Researcher: The target is an excisionase family DNA binding protein from Nesterenkonia: MNDPRLIDDLLEGFPDLATPQEVGDLLRVGIVTINKWMRSGHIPSIRAGLRVNRIPKKELREFLLNADEMKDPDAEARDEKEGSGSDE

The starting nanobody, numbered sequentially, is: EVQLVESGGGLVQAGGSLRLFCAASGFTFSTYNMAWLRQAPGKRREWVALITREGDTRYAKSVKDRFTISRDNAKNTVSLQMNSLKPEDTAIYFCAKLTAKPSGLSISWGQGTQVTVSS

Predicted starting complex, target first:
Amino acid sequence: MNDPRLIDDLLEGFPDLATPQEVGDLLRVGIVTINKWMRSGHIPSIRAGLRVNRIPKKELREFLLNADEMKDPDAEARDEKEGSGSDE
Amino acid sequence: EVQLVESGGGLVQAGGSLRLFCAASGFTFSTYNMAWLRQAPGKRREWVALITREGDTRYAKSVKDRFTISRDNAKNTVSLQMNSLKPEDTAIYFCAKLTAKPSGLSISWGQGTQVTVSS
Repeated sequence: MNDPRLIDDLLEGFPDLATPQEVGDLLRVGIVTINKWMRSGHIPSIRAGLRVNRIPKKELREFLLNADEMKDPDAEARDEKEGSGSDE
Repeated sequence: EVQLVESGGGLVQAGGSLRLFCAASGFTFSTYNMAWLRQAPGKRREWVALITREGDTRYAKSVKDRFTISRDNAKNTVSLQMNSLKPEDTAIYFCAKLTAKPSGLSISWGQGTQVTVSS
């Protein structure tokens, strides 16, 4: 687990309810990937209106606290490849 | 095989300047956000500065306007120019690589370089 103070400092000034684009900009991850992570439940989100999704800062914080939850290093490498392979 | 090697630390008088360097290897440097962290004796590791792969920078309030982070993607290096140093800046300084994954955030850092600021 990452250091909570380190993660809280990273999130200083970040919105309490962020857009997927704002989270993608913070993490340097494309909007398609962020939406995929939201649909897959990796980053919890809430619906704030028709086609309007927000990521609560509290949920983003919990996501960032997970450092390296690995069951199988090869599985994680394989997942990254599959997640970006055919889409790229 | 990711390696981050910090250098340039040392003893300096308050008000002085120092430049730290980080040599990166074992990954495609230009595609990752990079950062400097520091840890003072008896304190937690804290952010100092962050630089995105596109060169955008962010600083801790305590070092803003005194420190400058930069990167050279051709040489796979990250630098930290530290001006107007204070005794409170005394710490081990670490270069860090940030990777966001579906499982969370992975932060990798090197061995660190000691910076000591005397009054």

Modeller: Every structure and effect here comes from a computed prediction of the interface, not from measurement.

Researcher: How should the binder variant with Ser103Lys and Leu105Tyr rank against the start?

Modeller: Below it in predicted binding, so the start remains our template. The binder has no reliable placement with or without these CDR3 mutations, so contacts cannot explain the drop.

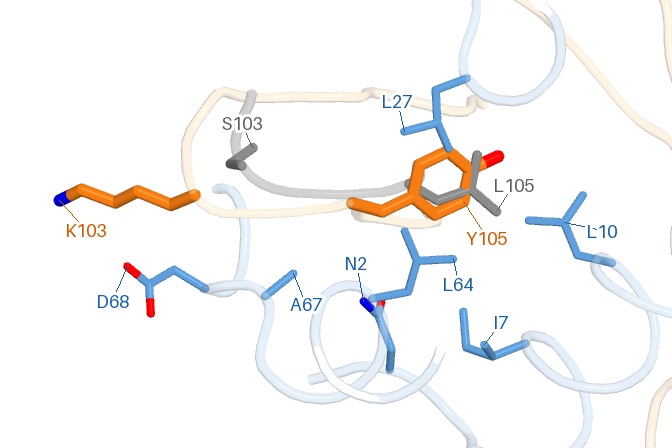
Ser103Lys and Leu105Tyr with target Leu64 and Asp68, showing old side chains in gray, new ones in orange and target residues in blue. The close-ups each come from a single predicted structure, whose polar contacts are dashed; only those that persist from model to model count as bonds in the text.

Researcher: Does the variant with Arg58Gly and Pro102Val bind less well than the template?

Modeller: Yes, less well, by prediction. CDR2 loses a positive charge and CDR3 a rigid proline, but both complexes are too uncertain to interpret.

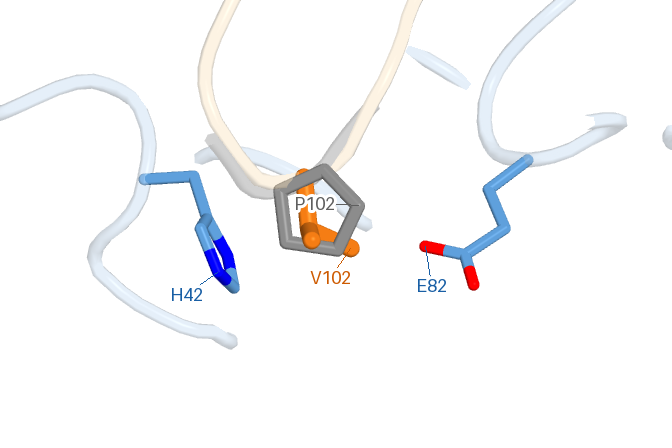
Pro102Val with target His42 and Glu82, the old binder overlaid on the new pose.

Researcher: Is Thr52Asp with Ile107Leu bad news for binding?

Modeller: No, good news: predicted binding rises greatly, and this becomes the template. The binder now has a defined placement. Its Asp52 in CDR2 forms a salt bridge with target Arg28, while its Leu107 in CDR3 rests against Leu6 on a target helix. Charge pairing and hydrophobic contact may both help, but their shares are unknown.

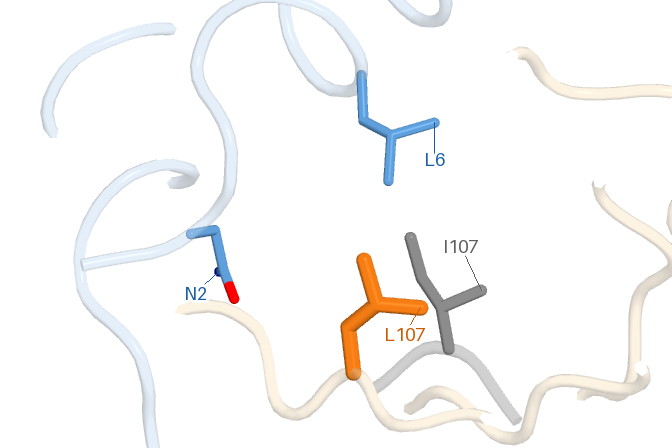
Ile107Leu with target Asn2 and Leu6.

Researcher: How does Phe27Tyr with Ser106Asn stack up against the template?

Modeller: Behind it in modelled binding. In CDR1, Tyr27 grazes target Asp74, where phenylalanine had no lasting contact. In CDR3, Asn106 lies against target Asp68, where serine only brushed Asp68 and Glu69. These contacts do not explain the loss.

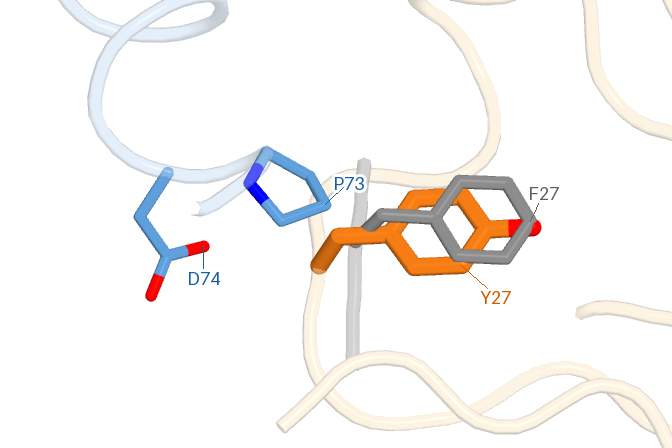
Phe27Tyr with target Pro73 and Asp74.

Researcher: After Ser103Glu and Leu105Phe, does the binder attach better?

Modeller: No, it is predicted to attach far less well, with no dependable placement. The template's Ser103 hydrogen bonds to target Asp68, which a glutamate might repel. Its Leu105 packs against target Leu64 and makes backbone hydrogen bonds with target Asn2 and Asn66, an arrangement an aromatic ring might disturb.

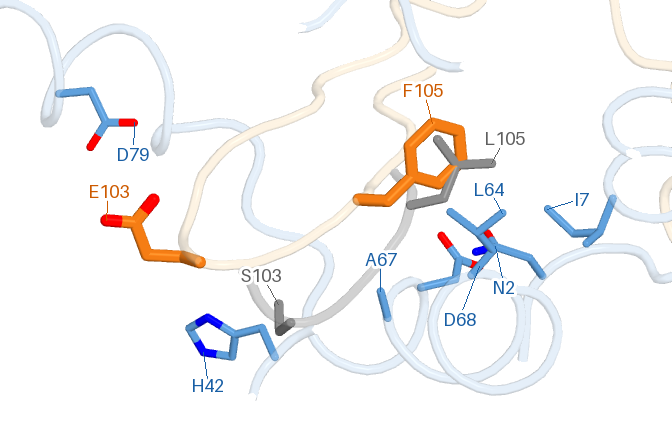
Ser103Glu and Leu105Phe with target Asn2, Leu64 and Asp68.

Researcher: By your best estimate, does Ala100Leu with Ser106Asn strengthen, weaken or preserve binding?

Modeller: Weakens it, by this estimate. Ala100 in CDR3 touches target Leu27 and Trp37, and leucine adds Val29. Binder Asn106 sits closer against target Asp68 and Glu69, but framework Trp109 loses target Leu6. Extra bulk may cost contact elsewhere, though neither mutation is isolated.

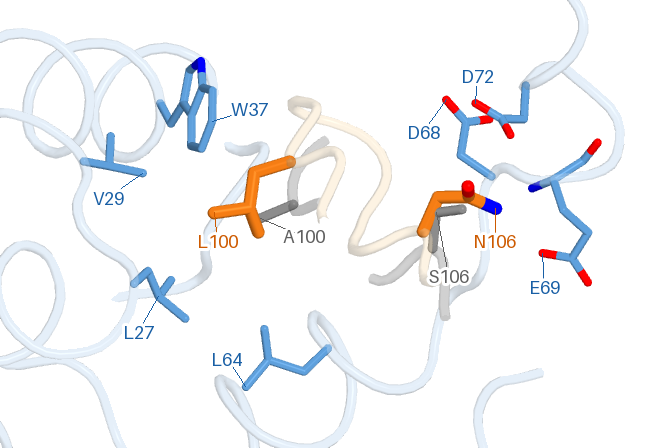
Ala100Leu and Ser106Asn with target Leu27, Val29, Trp37 and Asp68.

Researcher: Where should Thr99Arg rank against the template?

Modeller: Above it in predicted binding, and it is carried forward. Thr99 in CDR3 has no stable partner, whereas the long, positive arginine forms salt bridges with target Glu76 and Glu88. The binder shifts, and its Arg53 also meets Glu88, hydrogen bonding to the backbone. Pairing with this acidic stretch plausibly explains the gain.

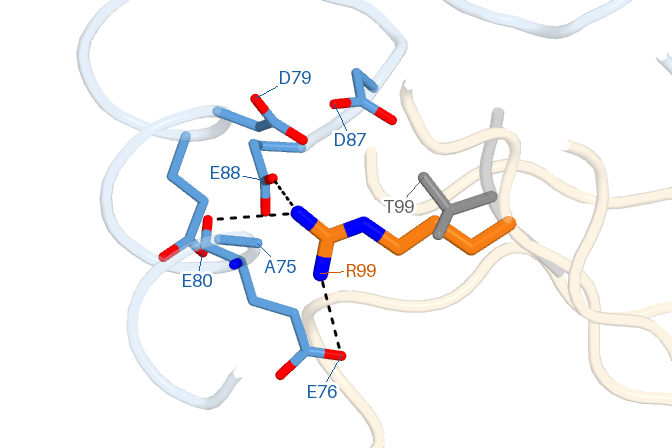
Thr99Arg with target Glu76 and Glu88.

Researcher: Does the variant with Arg53His and Glu54Gln bind less well?

Modeller: No, about as well in the prediction, and the template stays. In CDR2, His53 gives up arginine's contacts with target Glu88, while position 54 has no steady partner either way. Those Arg53 contacts therefore seem dispensable.

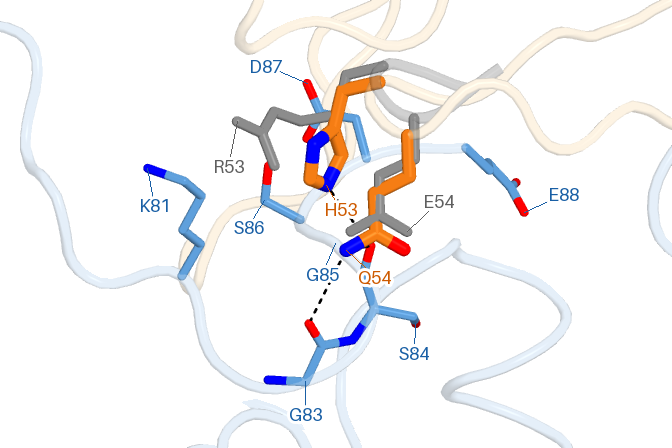
Arg53His and Glu54Gln with target Asp87 and Glu88.

Researcher: Is Gly104Arg bad news for binding?

Modeller: Yes, predicted binding suffers badly. Gly104 in CDR3 lightly touches target Phe63 and Asn66, and with arginine the binder cannot be placed reliably. There may be no room for a large side chain, or the loop may need glycine's backbone freedom.

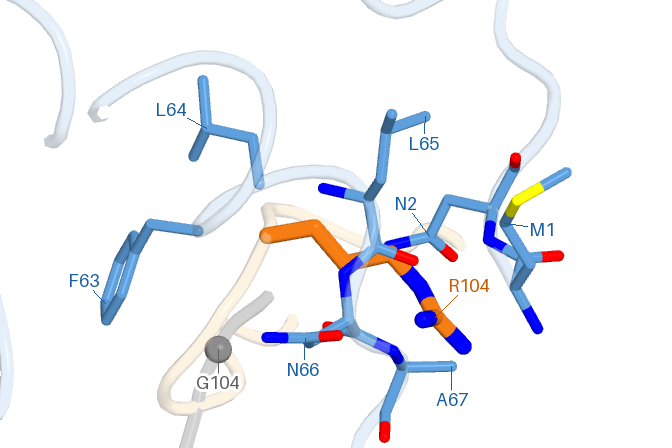
Gly104Arg overlaid on the earlier pose, with target Phe63 and Asn66.

Researcher: How does Arg99Tyr with Leu105Phe compare with the template?

Modeller: Far behind it in computed binding, with an uncertain pose. Tyrosine cannot keep the salt bridges to target Glu76 and Glu88, and phenylalanine may fit poorly where leucine meets target Leu64. Either could contribute.

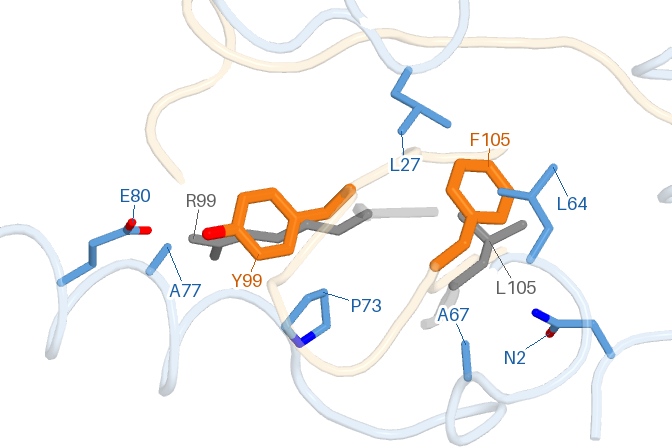
Arg99Tyr and Leu105Phe with target Leu64, Pro73 and Glu80.

Researcher: With Leu50Glu and Lys101Met, does the binder attach better than before?

Modeller: No, it is expected to attach far less well, and no clear pose emerges. Leu50 in CDR2 rests against target Arg28, and Lys101 in CDR3 forms a salt bridge with target Asp68. Methionine removes that charge pair, while glutamate, though opposite in charge to Arg28, may not replace leucine's packing.

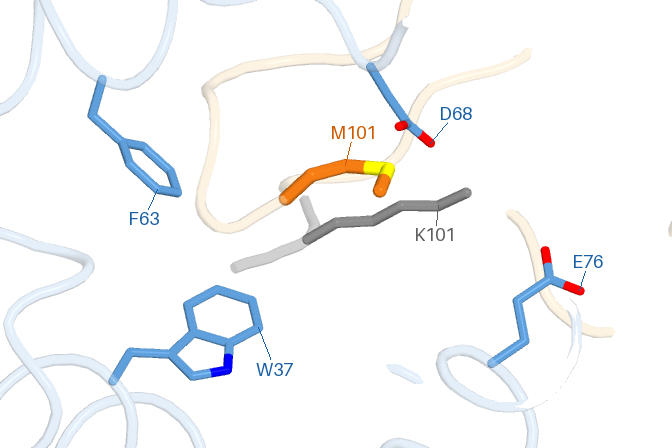
Lys101Met overlaid on the earlier pose, with target Asp68 and Glu76.

Researcher: Would you expect Arg53His with Leu105Tyr to strengthen, weaken or preserve binding?

Modeller: Weaken it greatly, by this prediction, leaving the placement unresolved. Binder Arg53 contacts target Glu88, but histidine there is tolerated alongside Glu54Gln. Suspicion thus falls on tyrosine replacing leucine against target Leu64, although that mutation is not tested alone.

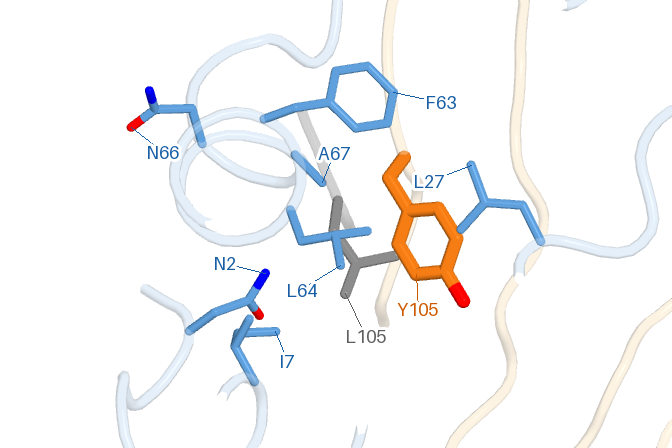
Leu105Tyr with target Asn2, Leu64 and Asn66.

Researcher: How should Arg58Gln with Pro102Leu be ranked?

Modeller: Far below the template in predicted binding, without a trustworthy pose. Binder Arg58 lies near the like-charged target Arg28, so removing its charge might seem helpful. However, binder Pro102 nestles against target Trp37 and His42, and leucine may spoil that fit or the loop's shape. The two effects cannot be separated.

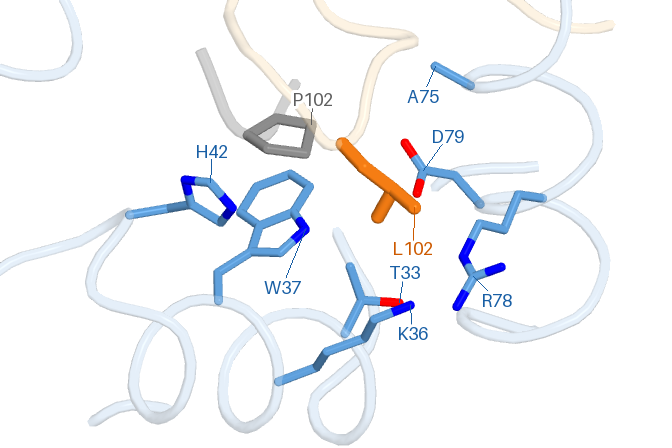
Pro102Leu overlaid on the earlier pose, with target Trp37 and His42.

Researcher: Does the variant with Asn33Glu and Arg53Ser bind less well?

Modeller: No, it is predicted to bind better, and becomes the template. Asn33 in CDR1 merely touches target Arg28, whereas glutamate forms a salt bridge, a plausible contribution. Ser53 lets go of target Glu88. The binder also shifts: its Arg58 meets target Arg28, and its framework Glu46 and Trp47 leave target Asp9, losing a like-charge approach but also a hydrogen bond. Neither mutation can take sole credit.

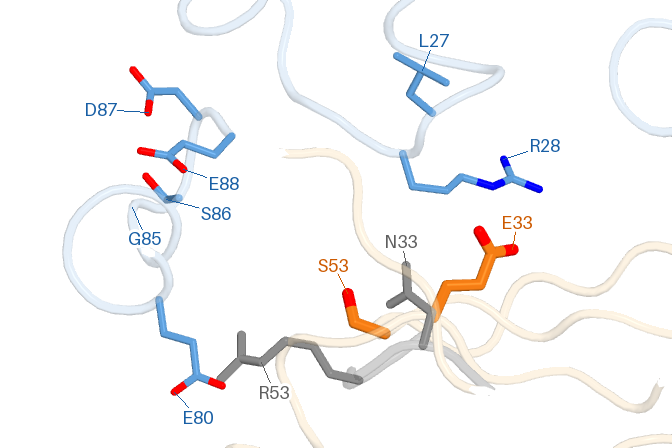
Asn33Glu and Arg53Ser with target Arg28 and Glu88.

Researcher: Is Arg99Ser with Leu105Phe bad news?

Modeller: Yes, modelled binding suffers severely and the pose becomes unreliable. In this template, Arg99 no longer has a steady target contact, while Leu105 still engages target Asn2, Leu64 and Asn66. That points toward phenylalanine as the problem, without proving it.

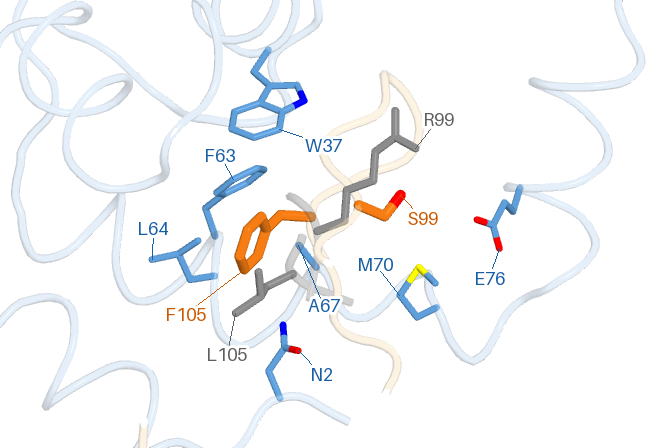
Arg99Ser and Leu105Phe with target Asn2, Leu64 and Glu76.

Researcher: How does Asp52Trp with Ser103Tyr stack up?

Modeller: Far behind the template in predicted binding. Binder Trp52 touches target Arg28 but has no salt bridge. Binder Tyr103 trades serine's hydrogen bond to target Asp68 for contact with His42, Ala67 and Met70. As the binder moves, its Lys101 loses the bridge to Asp68 and its Arg58 loses its hold on target Leu26 and Arg28, though its Trp47 regains target Asp9. Added packing apparently cannot replace these polar pairings.

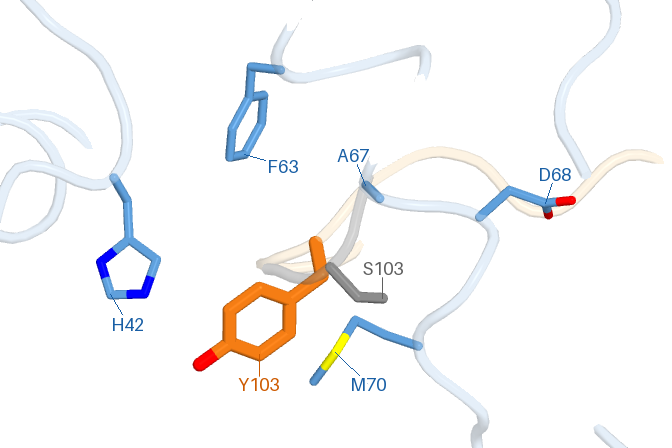
Ser103Tyr with target His42, Ala67, Asp68 and Met70.

Researcher: After Asp52Asn, does the binder attach better?

Modeller: No, less well, according to the prediction. Asparagine is similar in size and still touches target Arg28, but loses the salt bridge. The binder shifts, so its Glu54 bridges to Arg28 in place of its Glu33. Its Pro102 gains a hydrogen bond to target His42, and its Arg58 loses one to target Leu26. This single mutation suggests that the charge at 52 matters.

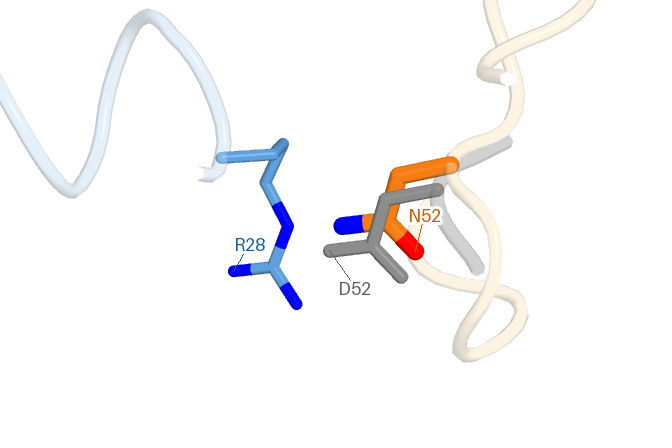
Asp52Asn with target Arg28.

Researcher: Which design ranks best overall?

Modeller: The one carrying Asn33Glu, Thr52Asp, Arg53Ser, Thr99Arg and Ile107Leu, with a confidently modelled interface and far better predicted binding than the start: EVQLVESGGGLVQAGGSLRLFCAASGFTFSTYEMAWLRQAPGKRREWVALIDSEGDTRYAKSVKDRFTISRDNAKNTVSLQMNSLKPEDTAIYFCAKLRAKPSGLSLSWGQGTQVTVSS

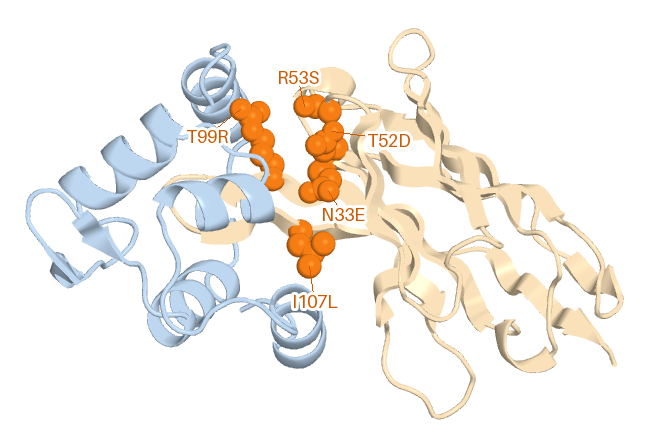
The final complex, with the target pale blue, the binder pale orange and side chains that differ from the start as orange spheres.

Researcher: What does this target want from a binder?

Modeller: The predictions favor acidic side chains around target Arg28, supplied by binder Glu33, Asp52 and Asp56, with the most direct evidence at 52. In CDR3, they favor compact Ala100 and Pro102 against target Trp37, positive Lys101 and small, polar Ser103 toward target Asp68, glycine at 104, and Leu105 against target Leu64. Arginine is preferred to threonine at 99, although its salt bridges do not persist. Framework Leu37, Trp47 and Trp109 provide hydrophobic cover for target Leu6.

The predictions disfavor removing the charge at binder position 52 or putting arginine at 104. On the less certain evidence of paired mutations, they also argue against aromatic rings at 105, larger side chains at 100 and 103, and replacing Lys101 or Pro102.